Designing a Helical Binder for a Thiol Peroxidase

How can a small protein cover exposed hydrophobic side chains without stranding the charged and polar groups beside them, away from water? That is the problem posed by this site on a thiol peroxidase from an uncultured Clostridium species. All structures and binding effects here are computed estimates, untested by experiment.

Target sequence: MRTTKMRGNEVHLVGDEIKLGDMFPNFKASVNVVEDMNLNDVNGVRIILAVPSVDTPICDMELKKVASEVASLDGVNLIGISKDLPFAQSRWCVDVENEDIHIVSDFKHANFAELTGTLILETGLLTRASFVLDKDGKVQFAEYLEEIGMEPSYDKIMKVAKSLM

Starting binder, 81 residues: GMSVEEKIRRFREILQRIARAEDEEELMRLFEEAFEAHDELYEAREEIPEEEHFAATRAFTELMREFDPEFLKSFIEALRQ

This is the structural model for those sequences.
Amino acid sequence: MRTTKMRGNEVHLVGDEIKLGDMFPNFKASVNVVEDMNLNDVNGVRIILAVPSVDTPICDMELKKVASEVASLDGVNLIGISKDLPFAQSRWCVDVENEDIHIVSDFKHANFAELTGTLILETGLLTRASFVLDKDGKVQFAEYLEEIGMEPSYDKIMKVAKSLM
Amino acid sequence: GMSVEEKIRRFREILQRIARAEDEEELMRLFEEAFEAHDELYEAREEIPEEEHFAATRAFTELMREFDPEFLKSFIEALRQ
Repeated sequence: MRTTKMRGNEVHLVGDEIKLGDMFPNFKASVNVVEDMNLNDVNGVRIILAVPSVDTPICDMELKKVASEVASLDGVNLIGISKDLPFAQSRWCVDVENEDIHIVSDFKHANFAELTGTLILETGLLTRASFVLDKDGKVQFAEYLEEIGMEPSYDKIMKVAKSLM
Repeated sequence: GMSVEEKIRRFREILQRIARAEDEEELMRLFEEAFEAHDELYEAREEIPEEEHFAATRAFTELMREFDPEFLKSFIEALRQ
């Protein structure tokens, strides 16, 4: 079974890893308790950031950093996803009126975790993982962190995304 | 104020009350208490062990999945005004 670490302790990832060259699965996630988003409704280059919870300082910083860079680009969309309830995600998104930034929840449909192999068995939350999709939805970058407290490879993520514009 | 351990215990107790509640008016009040208690955990997040954060998140999320989306919509509309 695939693994990652939580504060140095091994934990287990359920399902199969997304690989370079795969077509990213069309997942459905909650925008709020009643409205949903499907991946295939989001166009262009897409950066997908899976995080354990927006309530932690590390996840908050990660999402804001990438969102800031995406806001200056044309044709790049950010999708941040966690298992948090939509109301908790709204604490993070108080000021987001940018159509290129989507903070969504896998709390209800639970299909992102299943389709992407990001579920941590022990916590029931998502691991920290990053993906970049080209305009056709093909995976051009995929990273599952070896320790959930590590920062994503921001420079690589942004370099790949810009190369696909 | 309450210690971090007391905040976590209070939050868990509220979730248990929600799971047993049979009256809609009581559920609405308990959800408000749960959101307030969850906000308090968020405000103290740097003092809360990561595992407790994750357990609290999972417990709340799994409980809310058991409820009718239309009921939850009504509650959110009341909060948004």

The binder meets the site with its second, third and fourth helices. Its F54 lies against target M6, P52, L125 and I148, its F35 and F60 meet target F87, and its D39 and E51 form salt bridges with target R91 and R7, respectively. Every replacement is made in the binder, and each variant is built from and compared with the best design so far, the incumbent.

Problem. Is binding lost with H to Y at position 53 and E to R at position 70?

Solution. Yes, predicted binding declines sharply. In the third helix, binder H53 rests against target D55, while binder E70, in the fourth, has no steady partner. The variant cannot be placed reliably on the target, so contacts cannot divide the blame. The starting design stays.

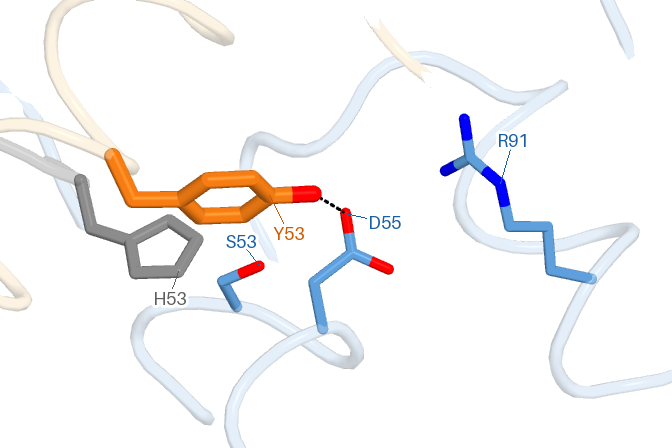
H to Y at position 53, with the old side chain gray, the new one orange, and target S53, D55 and R91 blue. Each close-up shows one of several predicted models, with close polar atoms joined by dashes; a bond that most other predictions lack is treated as absent in the text.

Problem. Following R to H at position 58, T to V at 61, M to A at 64 and E to R at 70, how does the binder compare with the incumbent?

Solution. It is predicted to bind better and becomes the incumbent. Position 58 keeps target G124 but leaves T123. Valine at 61 gives up threonine's hydrogen bond to the target K83 backbone while retaining target L85 and F107, nonpolar neighbors that may suit it. Binder A64 still reaches target L85, and binder R70 grazes target V34. No single replacement can take the credit.

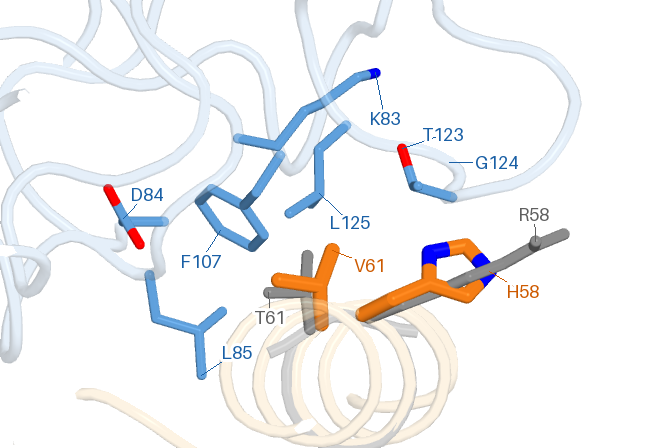
T to V at position 61 and R to H at 58, with target K83, L85, F107, T123 and G124.

Problem. What is F to V at position 60 likely to do to binding?

Solution. It is expected to diminish it greatly, so phenylalanine stays. Its ring spans target L85 and F87, whereas the valine variant finds no convincing fit. A short, branched side chain probably cannot cover this hydrophobic patch.

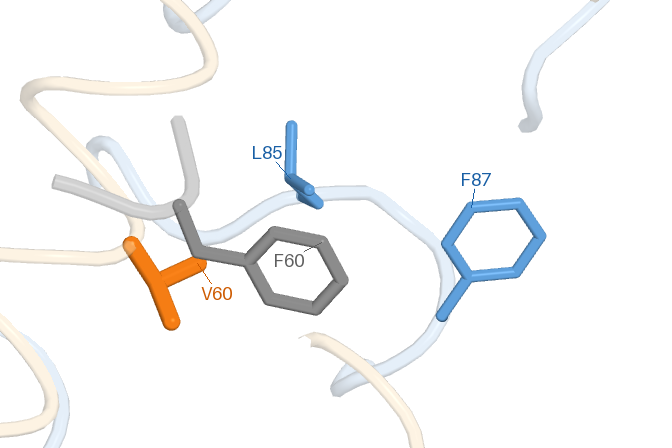
F to V at position 60, beside target L85 and F87.

Problem. Better, worse or tie: which describes E to T at position 51 with R to K at 65?

Solution. Far worse, by prediction, with no dependable bound arrangement. In the incumbent, E51 pairs with target R7, and binder R65 hydrogen-bonds to the backbone of target F107 and K108. Threonine lacks the negative charge, and lysine lacks arginine's broad array of donors. Either could matter, and neither is kept.

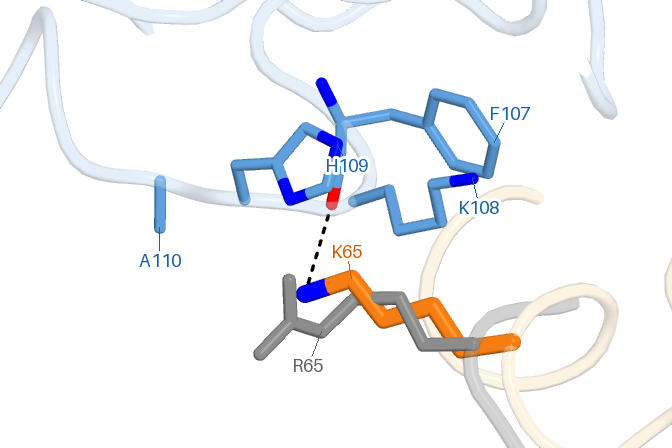
R to K at position 65, near target F107 and K108.

Problem. True or false: H to Y at position 53, E to R at 66 and I to V at 76 would cost some binding.

Solution. True; much of the predicted binding is lost, and the incumbent stands. Beforehand, binder H53 meets target D55, binder I76 meets target V33, and position 66 has no lasting contact. Afterward, the complex is too uncertain to interpret. Tyrosine at 53 recurs, though again in company.

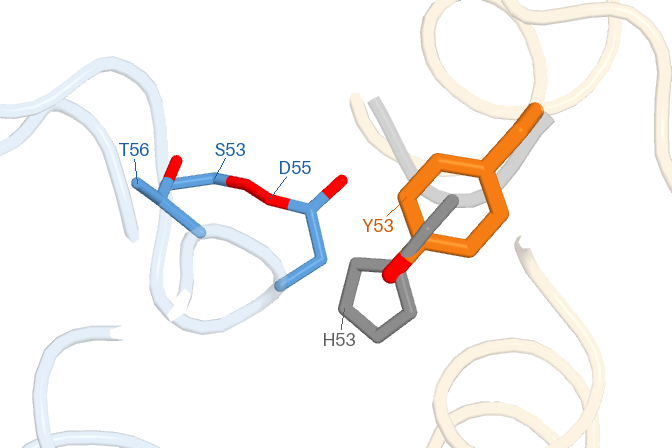
H to Y at position 53, with target S53, D55 and T56.

Problem. In your view, is R to H at position 65 a gain or a loss?

Solution. Seemingly a loss, as modeled, so arginine remains. Histidine still touches target F107 and bonds to its backbone, but the bond to target K108 disappears, as does binder I76's contact with target V33. Arginine's reach may be what lets it engage both backbone sites.

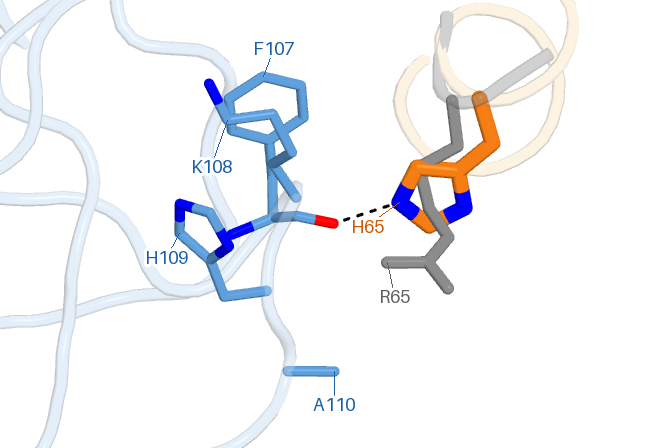
R to H at position 65, near target F107 and K108.

Problem. Is binding lost with E to F at position 50 and F to W at 54?

Solution. Yes, computed binding falls steeply, and both are discarded. Binder E50 only brushes target T56, but binder F54 nestles among target M6, P52, S53, T56, L125 and I148. Tryptophan may be too bulky there, although the second replacement and the lack of a trustworthy structure leave that unsettled.

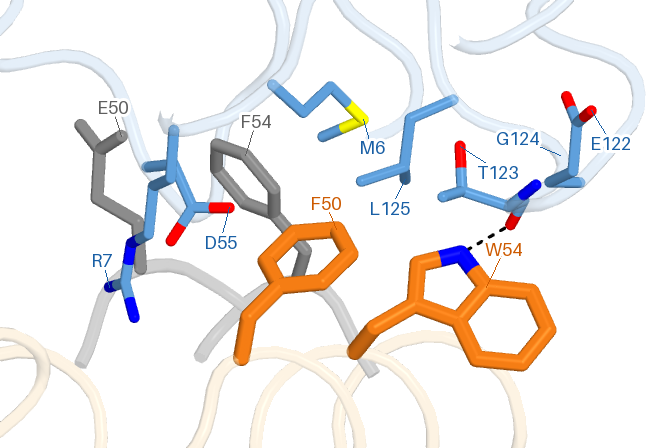
F to W at position 54 and E to F at 50, with target M6, R7, T123 and L125.

Problem. Following R to E at position 45, E to D at 46, E to P at 51 and T to L at 57, how does binding compare?

Solution. It is predicted to be far worse, and the incumbent holds. Binder R45 bonds to the target D55 backbone and binder E51 pairs with target R7, while positions 46 and 57 only skim the surface. The variant has no credible placement. Reversing a charge near target D55 could cause repulsion, and proline removes a charge and may disturb the helix.

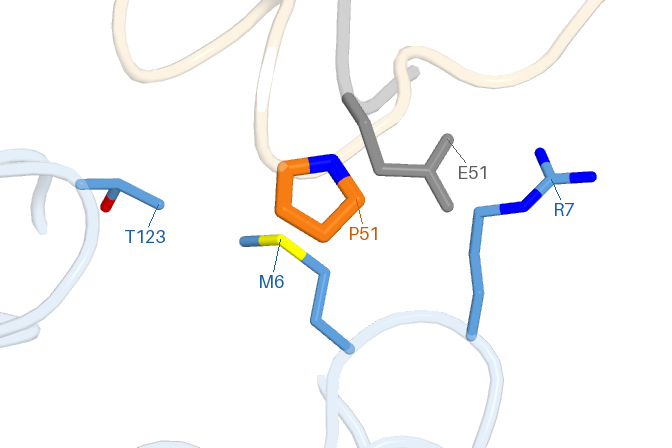
E to P at position 51, near target M6, R7 and T123.

Problem. What are E to D at position 43 and E to V at 52 likely to do?

Solution. They are expected to diminish binding, and are dropped. Neither position steadily touches the target before or after, yet binder H53 loses target D55 and binder F60 loses target F87. The cause seems indirect: aspartate and valine both favor helices less than glutamate does.

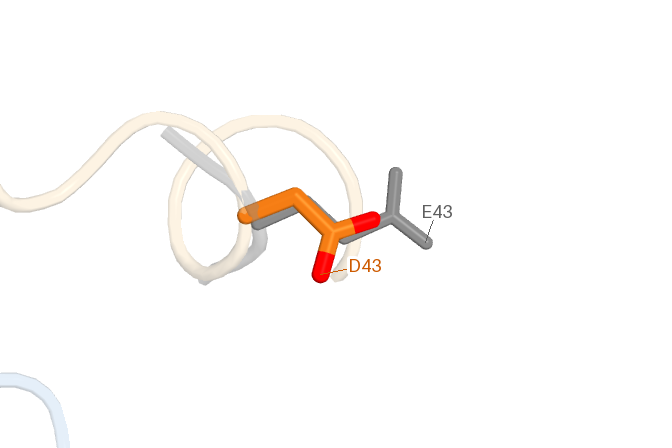
E to D at position 43, with no target residue close enough to draw.

Problem. Tag the variant with F to L at position 35 and E to V at 52: better, worse or tie?

Solution. Worse, in the prediction, so the incumbent continues. Leucine still meets target F87, and position 52 stays out of contact. Target F87 gains binder I76 but loses binder F60, while binder K73 leaves target V33. Because valine at 52 also appears in the previous variant, we cannot simply blame leucine.

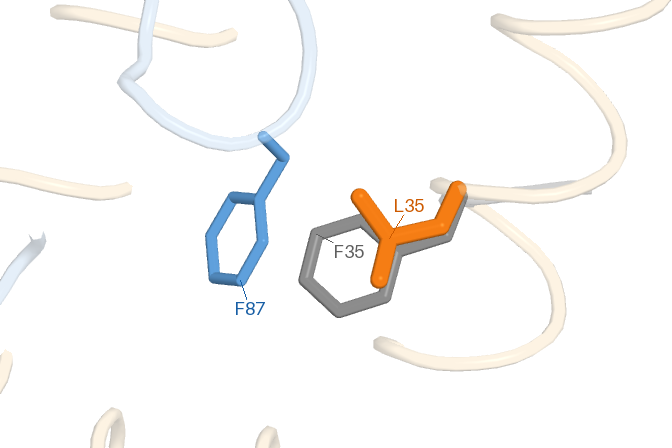
F to L at position 35, beside target F87.

Problem. True or false: H to Y at position 53, alone, would cost some binding.

Solution. True; the predicted loss is large, and histidine stays. Its contact with target D55 gives way to a complex with no well-defined arrangement. Tyrosine alone is thus enough to account for both earlier setbacks that include it. Its larger ring probably fits poorly beside the aspartate.

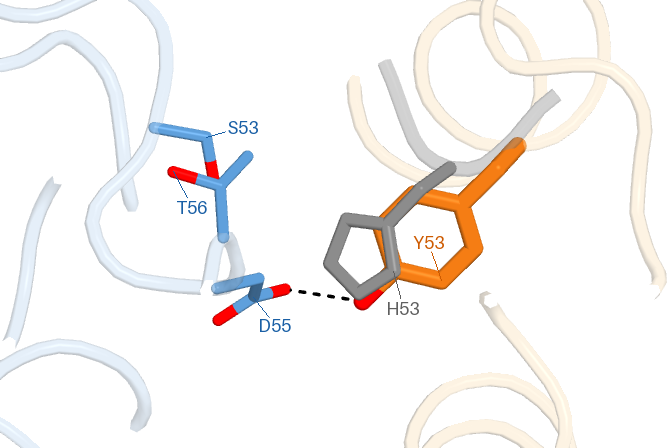
H to Y at position 53, near target S53, D55 and T56.

Problem. Would you call F to L at position 54, F to Y at 60 and A to M at 64 a gain or a loss?

Solution. Seemingly a large loss, as computed, and none is retained. Leucine keeps target P52, T56 and L125 but loses M6, S53 and I148. Tyrosine keeps target L85 but loses F87, and methionine meets target L85 as alanine does. Binder H58 gains target T123 and L125, while binder R65 loses its bond to target K108. Thinner coverage of both hydrophobic patches plausibly outweighs the additions.

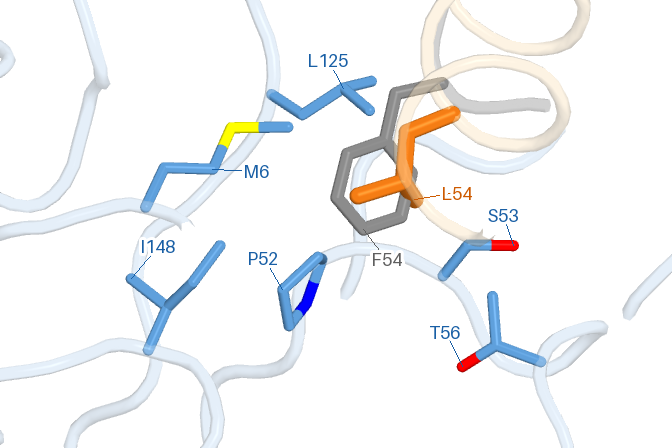
F to L at position 54, among target M6, P52, T56, L125 and I148.

Problem. Is binding lost with F to W at position 60 and I to V at 76?

Solution. No, predicted binding is gained, giving a new incumbent. Tryptophan retains target L85 and F87, valine adds target F87 to V33, and binder F75 also reaches target F87. Closer packing around that ring may offset the losses: binder E51's salt bridge, binder V61's contact with target L85 and binder K73's with target V33. The credit belongs to the pair.

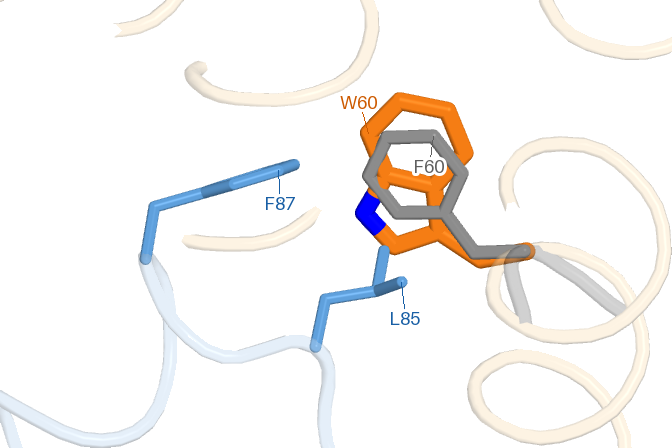
F to W at position 60, beside target L85 and F87.

Problem. Following D to W at position 39 and K to Y at 73, how does the binder compare with the incumbent?

Solution. It is modeled to bind far worse, without a reliable fit, and is set aside. Tryptophan cannot reproduce binder D39's salt bridge to target R91. That is a plausible cause, but tyrosine also replaces a lysine lying against target V34.

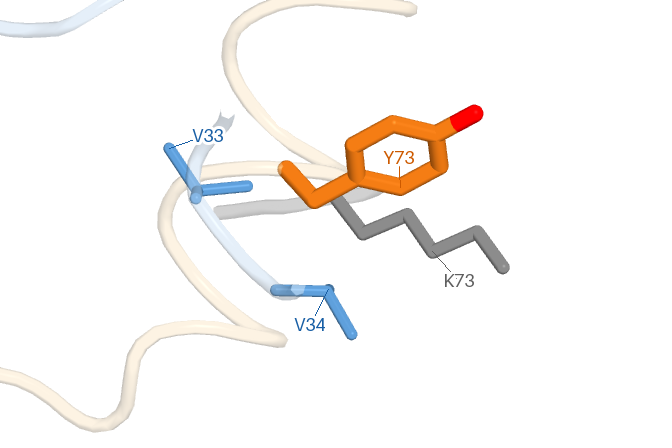
K to Y at position 73, near target V33 and V34.

Problem. What are E to Q at position 33, T to V at 57 and S to R at 74 likely to do?

Solution. They are expected to enhance binding, and all are carried forward. Binder positions 33 and 74 make no steady contact either way. Valine, like threonine, lightly touches target S53 and D84, and also brushes target D55 and L125. Binder H38 gains a hydrogen bond to target D55, and binder R45 one to its backbone. A subtle reseating may explain the gain.

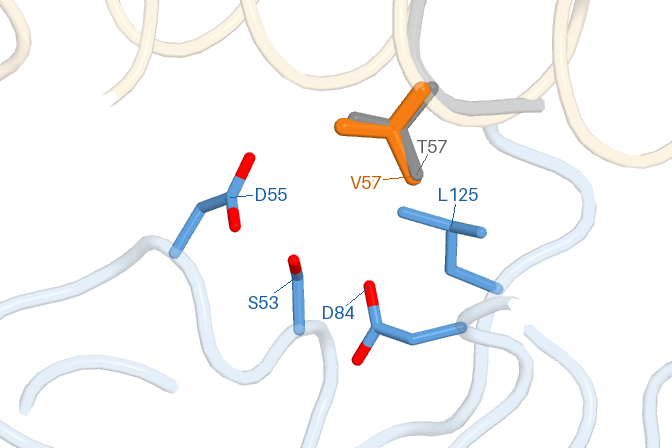
T to V at position 57, with target S53, D55, D84 and L125.

Problem. Better, worse or tie: K to E at position 73?

Solution. Better, by prediction, and it becomes the incumbent. Both side chains lie against target V34, so the local contact does not explain it. Elsewhere, binder E50 gains a salt bridge with target R7, while binder R45 loses its backbone bond to target D55.

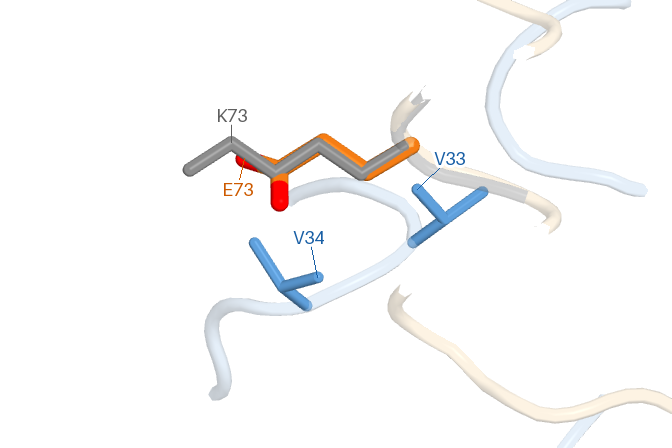
K to E at position 73, near target V33 and V34.

This variant is the overall best, with a confidently modeled interface and far better predicted binding than the start.

Final sequence: GMSVEEKIRRFREILQRIARAEDEEELMRLFEQAFEAHDELYEAREEIPEEEHFAAVHAWVELAREFDPRFLERFVEALRQ

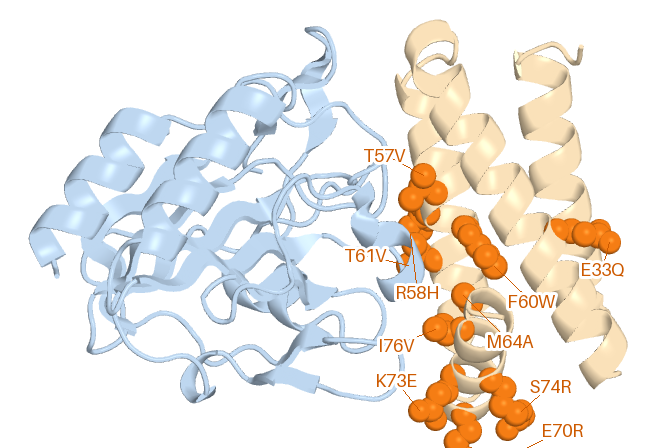
The final complex, with the target pale blue, the binder pale orange and side chains that differ from the start as orange spheres.

What, then, does this target want? The predictions favor two aromatic anchors on the binder: phenylalanine at 54, among target M6, P52, L125 and I148, and phenylalanine or tryptophan at 60, across target L85 and F87. Binder F35, F75 and V76 help surround that target ring. Compact nonpolar residues at 57, 61 and 64 accompany improvements, though none is tested alone.

Around this core, the predictions favor binder H53 beside target D55, binder R65 reaching the backbone of target F107 and K108, and glutamate over lysine at 73. The best model also bonds binder H38 to target D55 and pairs binder D39 and E50 with target R91 and R7. The clearest things to avoid are tyrosine at 53, valine at 60 and histidine at 65. Resizing position 54, removing the acid at 39 or 51, and placing valine at 52 also look unfavorable, though that evidence comes only from combined replacements.